# Reshaping a nanobody against a HicA-family toxin

The starting design is a nanobody that lies across the helices, strands and loops of its target, a HicA-family addiction module toxin from candidate-phyla bacteria. Every structure here is computed, and every effect on binding is a prediction rather than a measurement.

Target sequence: MPRITPIHWRKLLKVLEMEGAIVVGQTGDHIELKKPGAIRRLVVPRYKNIPVFIIENNLKTAGISRQRYFELLRKV

Starting nanobody: QVQLVESGGGLVQAGGSLRLSCAASGYISSIYLMGWFRQAPGKEREGVAAMIIGGGIPLYADSVKGRFTISRDKGKNTVYLQMDSLKPEDTATYYCAAFSGTKKGDSKDHWGQGTQVTVSS

A model of the two together, with the target as the first chain:
Amino acid sequence: MPRITPIHWRKLLKVLEMEGAIVVGQTGDHIELKKPGAIRRLVVPRYKNIPVFIIENNLKTAGISRQRYFELLRKV
Amino acid sequence: QVQLVESGGGLVQAGGSLRLSCAASGYISSIYLMGWFRQAPGKEREGVAAMIIGGGIPLYADSVKGRFTISRDKGKNTVYLQMDSLKPEDTATYYCAAFSGTKKGDSKDHWGQGTQVTVSS
């Protein structure tokens, strides 16, 4: 199974939106999303190379498996 | 160019507390995220807590929510990790990390040398 690597914030945003997250706020530094069923908001920093920790935290909160993430990532 | 100095590690009993500090110095103007990562022997390094600098937004791993608190001293470019209700499974080398870059340009990560946290049962 491939390793998760840093990606552009727009790619992570797209993955989350494809899985039902909805943008509920944003600033110059980050975007906040809400996904039905998730216990807290998702946070995407607006940077070219998002650290893996941020990606993993978002996937876990959104209930997106690693396999599903890579499937979605191929479409963005 | 960016130097990170961790302090505050040590040996504590389960249920105890420690406070880690990480002071950033050098070329720090483009740091957008600072945080704490940990690595136990034989395991991959994992994220613990981080703060988006621009908005002061904390992020936590699920395993530490409610027990650990990340905070920042805005005037000194220092982040802290208050670790309460410590468990033996929190035992690891804790690393401060900072992430710099621009929304358009290259990103770079910076790491401290680590501080040992040992939680005995």

Residues are numbered sequentially along each chain, not by an antibody scheme.

In CDR1, the binder's Tyr32 rests against target Tyr47, and its Leu33 against target Pro51 and Ile54. CDR2 covers target His30, Val43 and Phe53, while CDR3 reaches target Pro51 and Lys48. From the framework, Phe37 also meets target Phe53, and Glu44 and Asp62 form salt bridges with target Arg3 and Lys60.

Each candidate carries one swap in the binder and is compared with the incumbent, the best design so far.

## 1. Ser107→Met

The binder with Ser107→Met in CDR3 is predicted to bind less avidly than the incumbent. The serine only grazes target Asn49, and the methionine candidate has no reliable pose. A long, greasy side chain may suit this polar neighbor poorly, but no contacts confirm that.

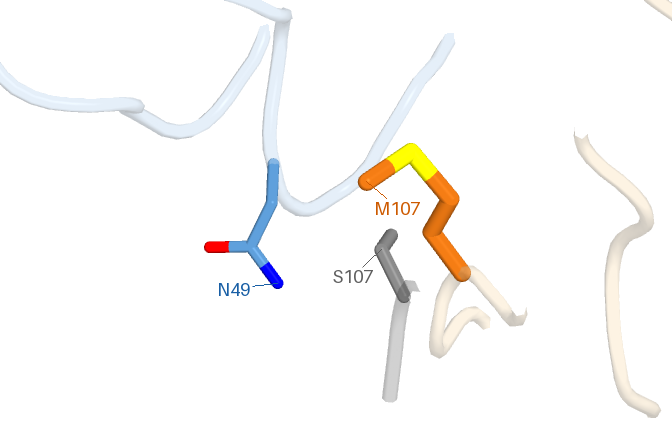
Ser107→Met beside target Asn49, with the old side chain in gray, the new one in orange and target residues in blue. Only one of the repeated predictions is pictured each time, with dashes for its possible hydrogen bonds; the text counts only contacts that most of the models share.

## 2. Ile52→Ala

With Ile52→Ala in CDR2, the modelled complex seems more loosely bound. The isoleucine leans on Val43 in a target strand. The alanine candidate cannot be placed with confidence, but a lone methyl group probably leaves that hydrophobic contact unfilled.

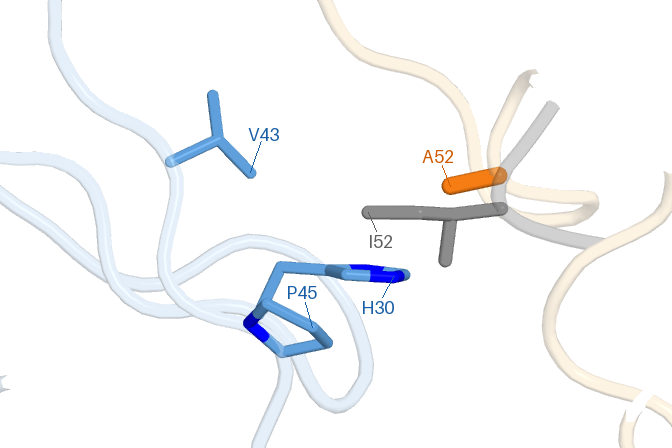
Ile52→Ala with target His30, Val43 and Pro45.

## 3. Tyr32→Phe

If Tyr32→Phe is made in CDR1, the incumbent is expected to be roughly matched as a binder, and so it stays. The tyrosine lies against target Tyr47 and hydrogen-bonds to the backbone of target Asn49. Losing the hydroxyl seems to cost little, although the candidate's pose is too uncertain to show what the ring does.

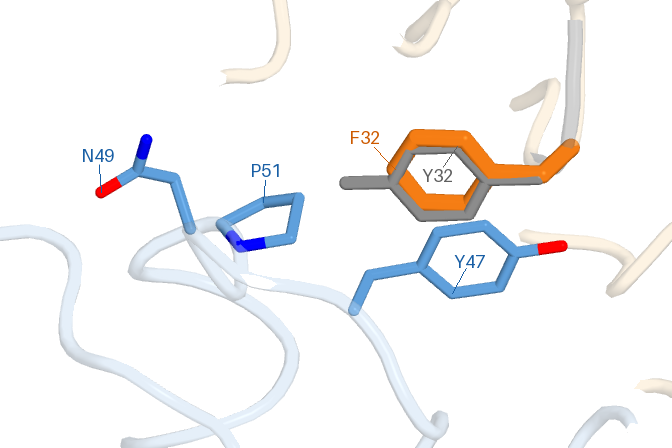
Tyr32→Phe, laid onto the earlier design's pose, with target Tyr47, Asn49 and Pro51.

## 4. Ile52→Thr

The Ile52→Thr candidate is computed to engage the target less strongly than the incumbent, and it has no dependable pose. Threonine keeps isoleucine's branching but is shorter and more polar. Together with alanine, it suggests that the surface around target Val43 favors a sizable nonpolar partner.

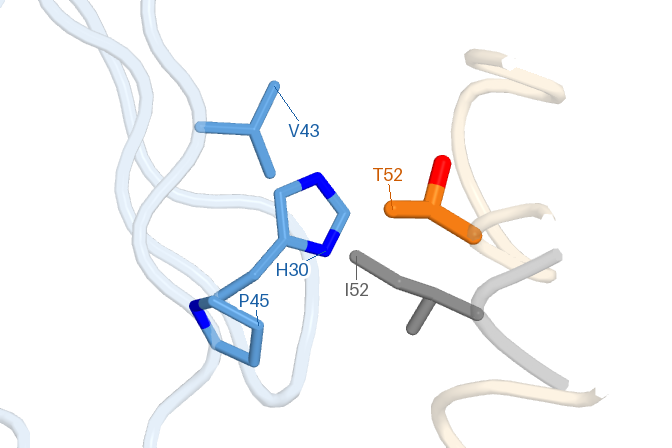
Ile52→Thr with target His30, Val43 and Pro45.

## 5. Phe99→Ser

The binder with Phe99→Ser in CDR3 should, by prediction, bind less avidly than the incumbent. The phenylalanine sits against target Pro51, a natural partner for an aromatic face. A small, polar serine presumably cannot replace that surface, though its placement is uncertain.

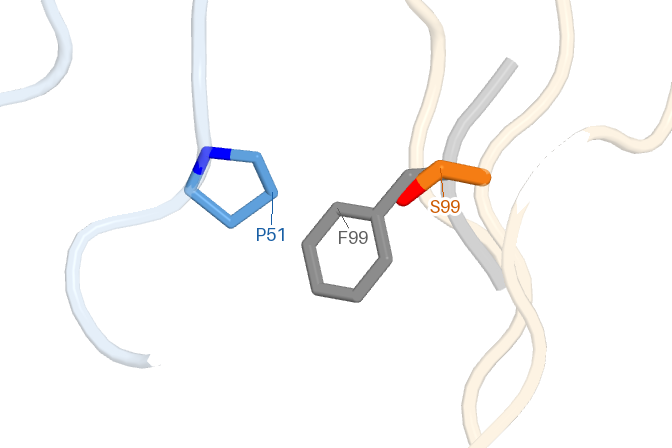
Phe99→Ser beside target Pro51.

## 6. Tyr32→Met

With Tyr32→Met, the predicted complex seems more tightly bound, and this candidate becomes the incumbent. The methionine gives up the hydrogen bond to target Asn49, keeps target Tyr47, and also reaches target Asp29 and Arg46.

The interface shifts around it. Binder Ile52 now meets target Asp29, the backbone of binder Gly54 hydrogen-bonds to that aspartate, and binder Phe37 reaches target Pro51. Binder Phe99 leaves that proline, and the backbone of binder Tyr60 loses its bond to target Asn57. A flexible, unbranched chain may settle between the target's loops better than a rigid ring.

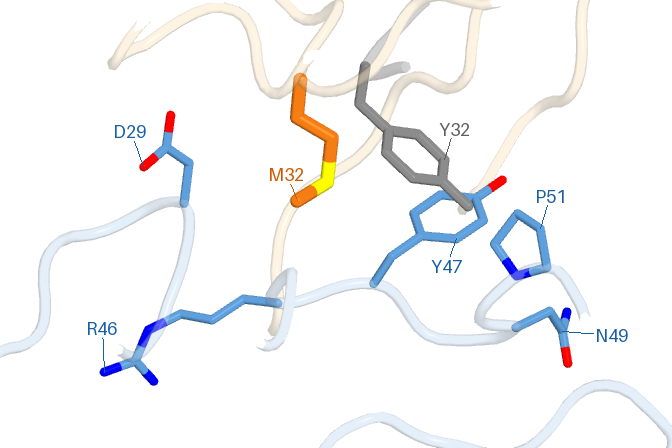
Tyr32→Met with target Asp29, Arg46, Tyr47, Asn49 and Pro51.

## 7. Phe99→His

If Phe99→His is made, the incumbent is predicted to remain the better binder. Phe99 now lies against target Tyr47, whereas the histidine candidate finds no trustworthy pose. Its smaller, more polar ring is plausibly a poorer partner for the tyrosine.

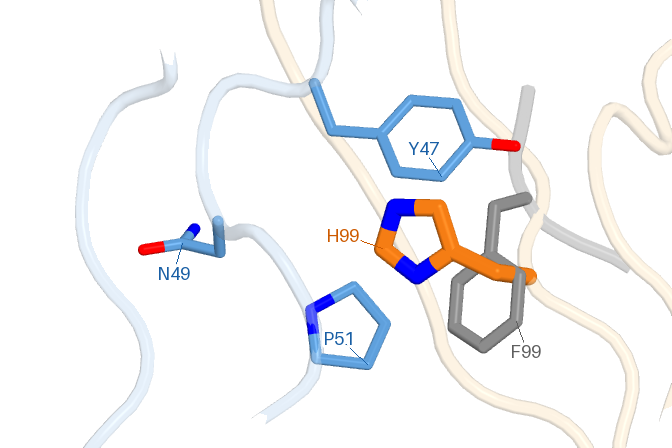
Phe99→His with target Tyr47, Asn49 and Pro51.

## 8. Asp109→Leu

The Asp109→Leu candidate is computed to engage the target far less strongly than the incumbent. This CDR3 aspartate hydrogen-bonds to target Tyr47, which a leucine side chain cannot do. That loss is a likely cause, though the candidate's pose is too uncertain to exclude a change in loop shape.

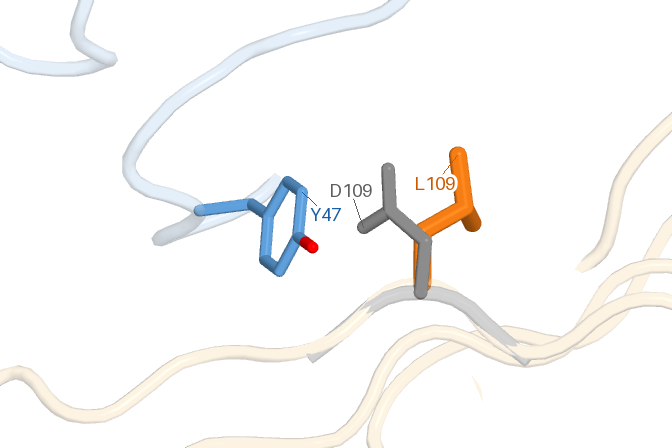
Asp109→Leu, laid onto the earlier design's pose, beside target Tyr47.

## 9. Gly101→Arg

The binder with Gly101→Arg in CDR3 is expected to bind far more avidly than the incumbent, and it takes over, with Met32 retained. The glycine makes no lasting contact. The arginine forms a salt bridge with target Asp29, hydrogen-bonds to the backbones of target Gly28 and Arg46, and lies along Arg46. Its long reach and charged, hydrogen-donating tip appear to tie the binder to both target loops.

Elsewhere, binder Met32 gains target Pro45, binder Phe99 regains target Pro51, and the backbone of binder Lys108 bonds to target Tyr47. Binder Leu33 slips off target Ile54.

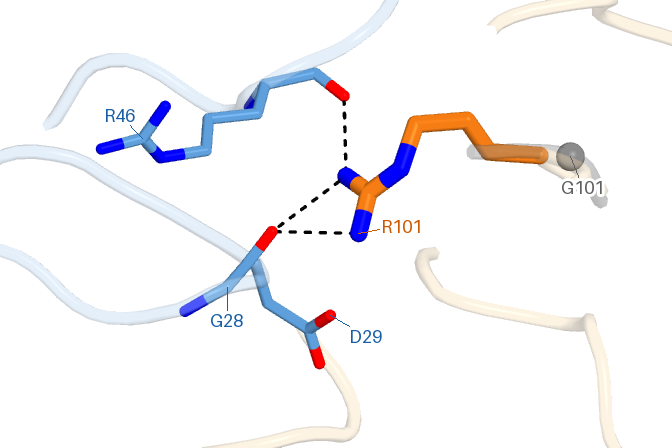
Gly101→Arg with target Gly28, Asp29 and Arg46.

## 10. Ser100→Ile

With Ser100→Ile in CDR3, the modelled complex seems more loosely bound. Serine and isoleucine both merely brush target Tyr47, so the added bulk finds little to cover. Binder Asp109 even gains contact with that tyrosine, and the contacts leave the decline unexplained.

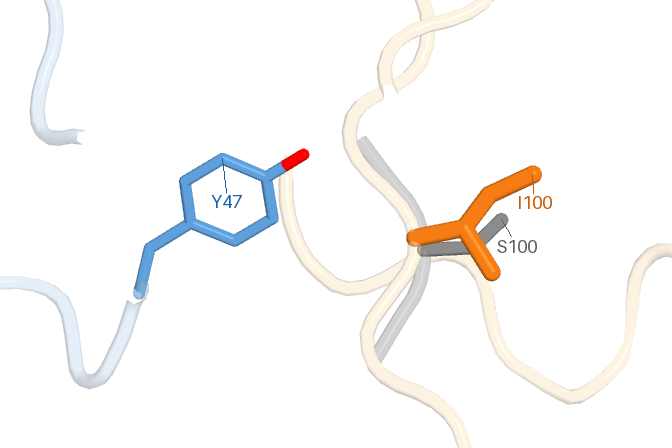
Ser100→Ile beside target Tyr47.

## 11. Ile57→Pro

If Ile57→Pro is made in CDR2, the incumbent is expected to stay the better binder. The isoleucine spans target His30 and Val43, while proline keeps only the valine. Binder Lys65 also loses a hydrogen bond to target Asn57. Proline's compact ring probably lacks the reach to cover both strand residues.

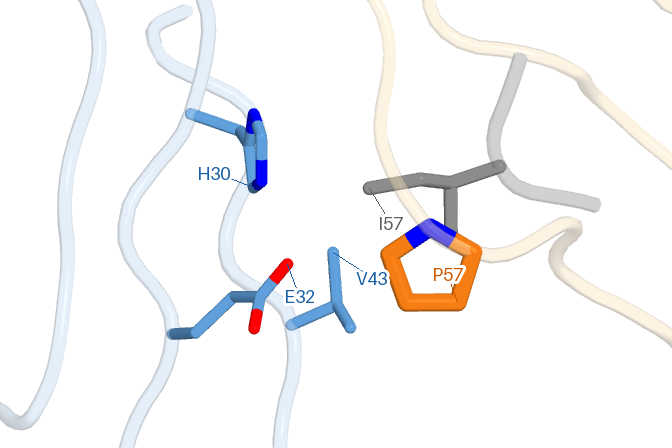
Ile57→Pro with target His30, Glu32 and Val43.

## 12. Gly105→Leu

The Gly105→Leu candidate is predicted to engage the target less strongly than the incumbent. Neither residue holds a steady contact from this CDR3 position. Yet binder Arg101 loses its bond to target Gly28, binder Phe99 leaves target Pro51, and binder Lys65 releases target Asn57. Glycine may permit a loop shape that positions its neighbors well.

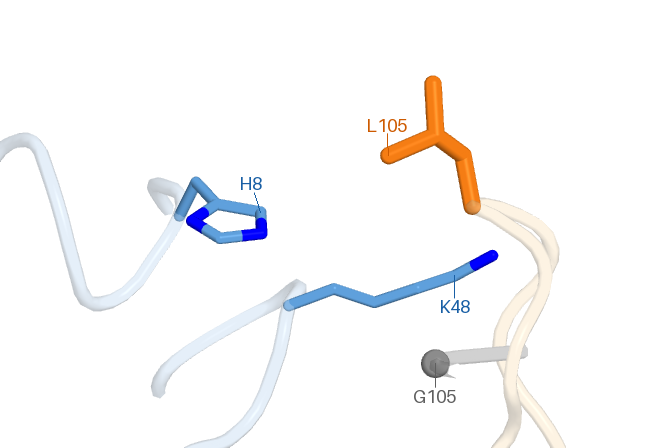
Gly105→Leu, with the old binder laid onto the new pose, near target His8 and Lys48.

## 13. Phe99→Tyr

The binder with Phe99→Tyr is computed to bind far less avidly than the incumbent. Both rings touch target Tyr47 and Pro51, so the differences lie elsewhere. Binder Arg101 loses its salt bridge to target Asp29, and binder Met32 and Lys65 let go of target Pro45 and Asn57, respectively, although binder Ala50 gains target Phe53. The extra hydroxyl may unsettle a close fit.

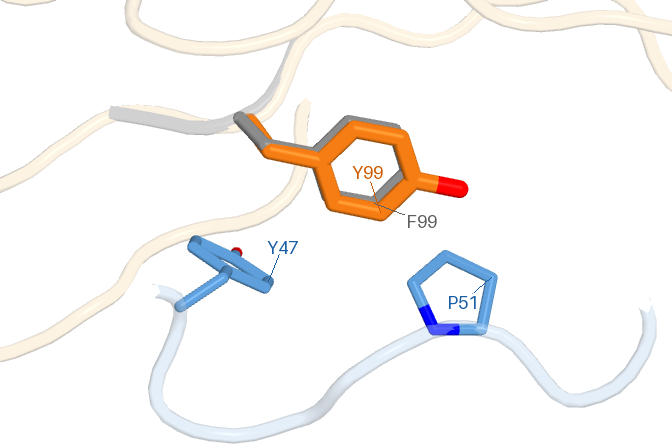
Phe99→Tyr with target Tyr47 and Pro51.

## 14. Leu59→Ile

With Leu59→Ile in CDR2, the predicted complex seems more tightly bound, and the swap joins Met32 and Arg101 in a new incumbent. The leucine touches target Ile54, and the isoleucine touches both Ile54 and Asn57. Binder Leu33 recovers target Ile54, while binder Lys65 gives up its bond to target Asn57. The two side chains are isomers, so branching nearer the backbone probably suits the target's helix better.

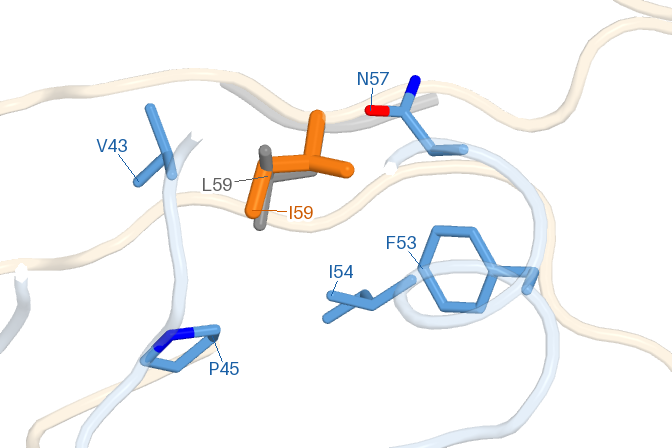
Leu59→Ile with target Val43, Pro45, Phe53, Ile54 and Asn57.

## 15. Met32→Phe

If Met32→Phe is made, the incumbent is predicted to be much the better binder. Phenylalanine keeps target Asp29, Arg46 and Tyr47 but misses Pro45. Binder Leu33 and Phe99 lose target Ile54 and Pro51, respectively, and the backbone of binder Lys108 releases target Tyr47. Phenylalanine earlier ranked level with tyrosine, so both comparisons suggest that methionine fits here better than a ring.

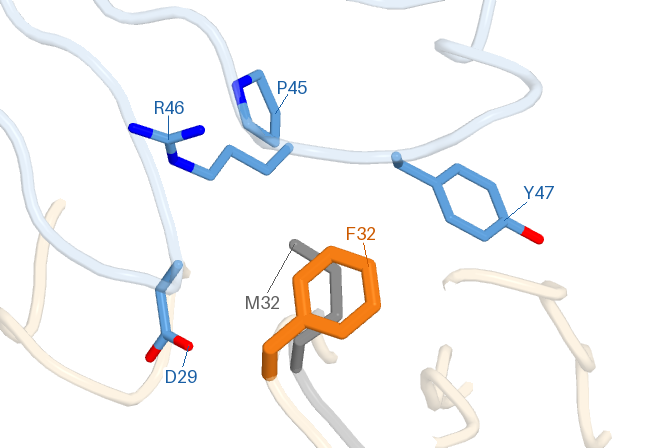
Met32→Phe with target Asp29, Pro45, Arg46 and Tyr47.

## 16. Pro58→Phe

The Pro58→Phe candidate is expected to engage the target less strongly than the incumbent. Neither side chain makes a persistent contact from this CDR2 position. Binder Ile59 gains target Phe53, but binder Ala61 loses it, and the backbone bond from binder Tyr60 to target Asn57, present again in the incumbent, disappears. Proline may brace this stretch against the target's helix.

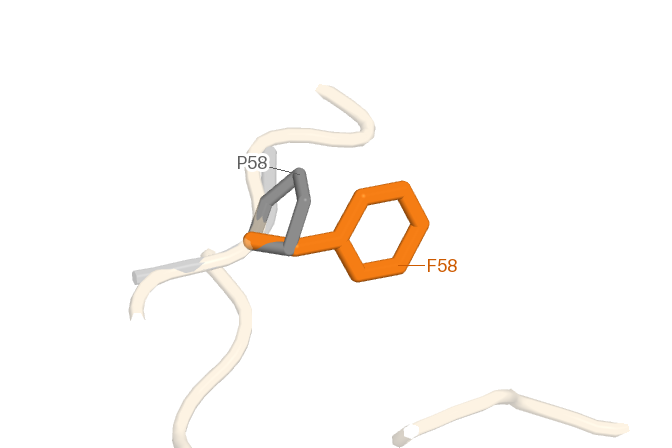
Pro58→Phe, with no target residue close enough to be drawn.

## 17. Asp106→Glu

The binder with Asp106→Glu in CDR3 is predicted to bind about as avidly as the incumbent, which stays. Asp106 pairs with target Lys48 in the starting design but has no steady partner by now, and neither does glutamate. Lengthening an unengaged side chain while keeping its charge seems to matter little.

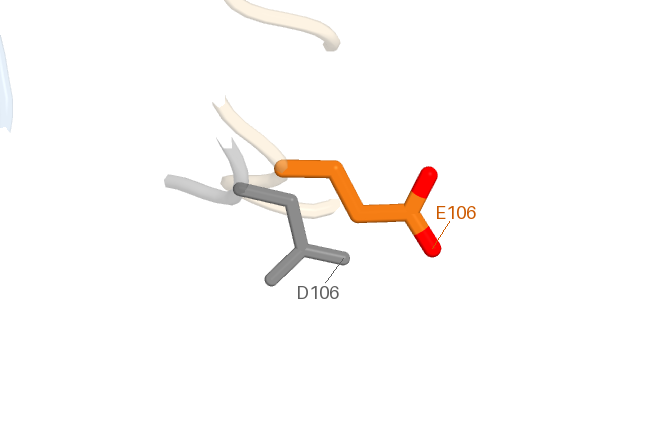
Asp106→Glu, with no target residue near enough to be drawn.

## 18. Phe99→Leu

With Phe99→Leu, the modelled complex seems far more loosely bound. Leucine still touches target Tyr47 and Pro51, but binder Leu33 trades target Ile54 for Pro45, and the backbone of binder Lys108 loses target Tyr47. Since serine, histidine and tyrosine also fall short, the site appears to need a flat, nonpolar ring of phenylalanine's size.

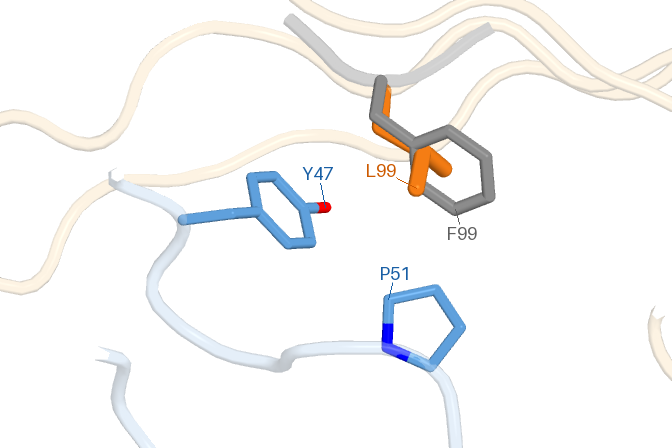
Phe99→Leu with target Tyr47 and Pro51.

## What the target favors

The best design overall is candidate 14, which carries Tyr32→Met, Gly101→Arg and Leu59→Ile. It is predicted to bind far more strongly than the starting design, with a confidently modelled interface.

Final nanobody: QVQLVESGGGLVQAGGSLRLSCAASGYISSIMLMGWFRQAPGKEREGVAAMIIGGGIPIYADSVKGRFTISRDKGKNTVYLQMDSLKPEDTATYYCAAFSRTKKGDSKDHWGQGTQVTVSS

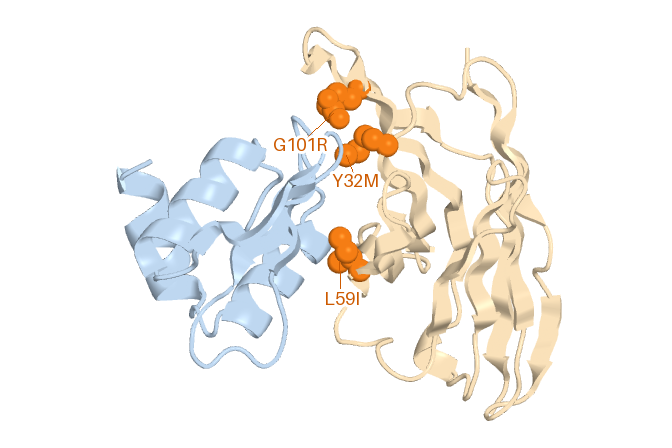
The whole final complex, with the target in pale blue, the binder in pale orange and the side chains that differ from the start as orange spheres.

At the target's loops, the predictions favor a flexible methionine at binder position 32 and an arginine at 101 that reaches target Asp29 and the nearby backbone. Target Tyr47 is served by both packing from binder Phe99, which also covers target Pro51, and a hydrogen bond from binder Asp109.

Across the strands and helix, they favor isoleucine at binder positions 52, 57 and 59, facing target His30, Val43, Pro45, Ile54 and Asn57. Binder Leu33, Phe37, Ala50 and Ala61 complete the nonpolar cover of target Pro51, Phe53 and Ile54, and the salt bridges from binder Glu44 and Asp62 persist, though none of these positions is tested.

The predictions disfavor aromatic rings at binder position 32, smaller side chains at 52 and 57, leucine at 109 and every replacement tried for Phe99. They also disfavor hydrophobic bulk at Pro58, Ser100, Gly105 and Ser107, where the original residue has little or no target contact when swapped but may help the binder keep its shape.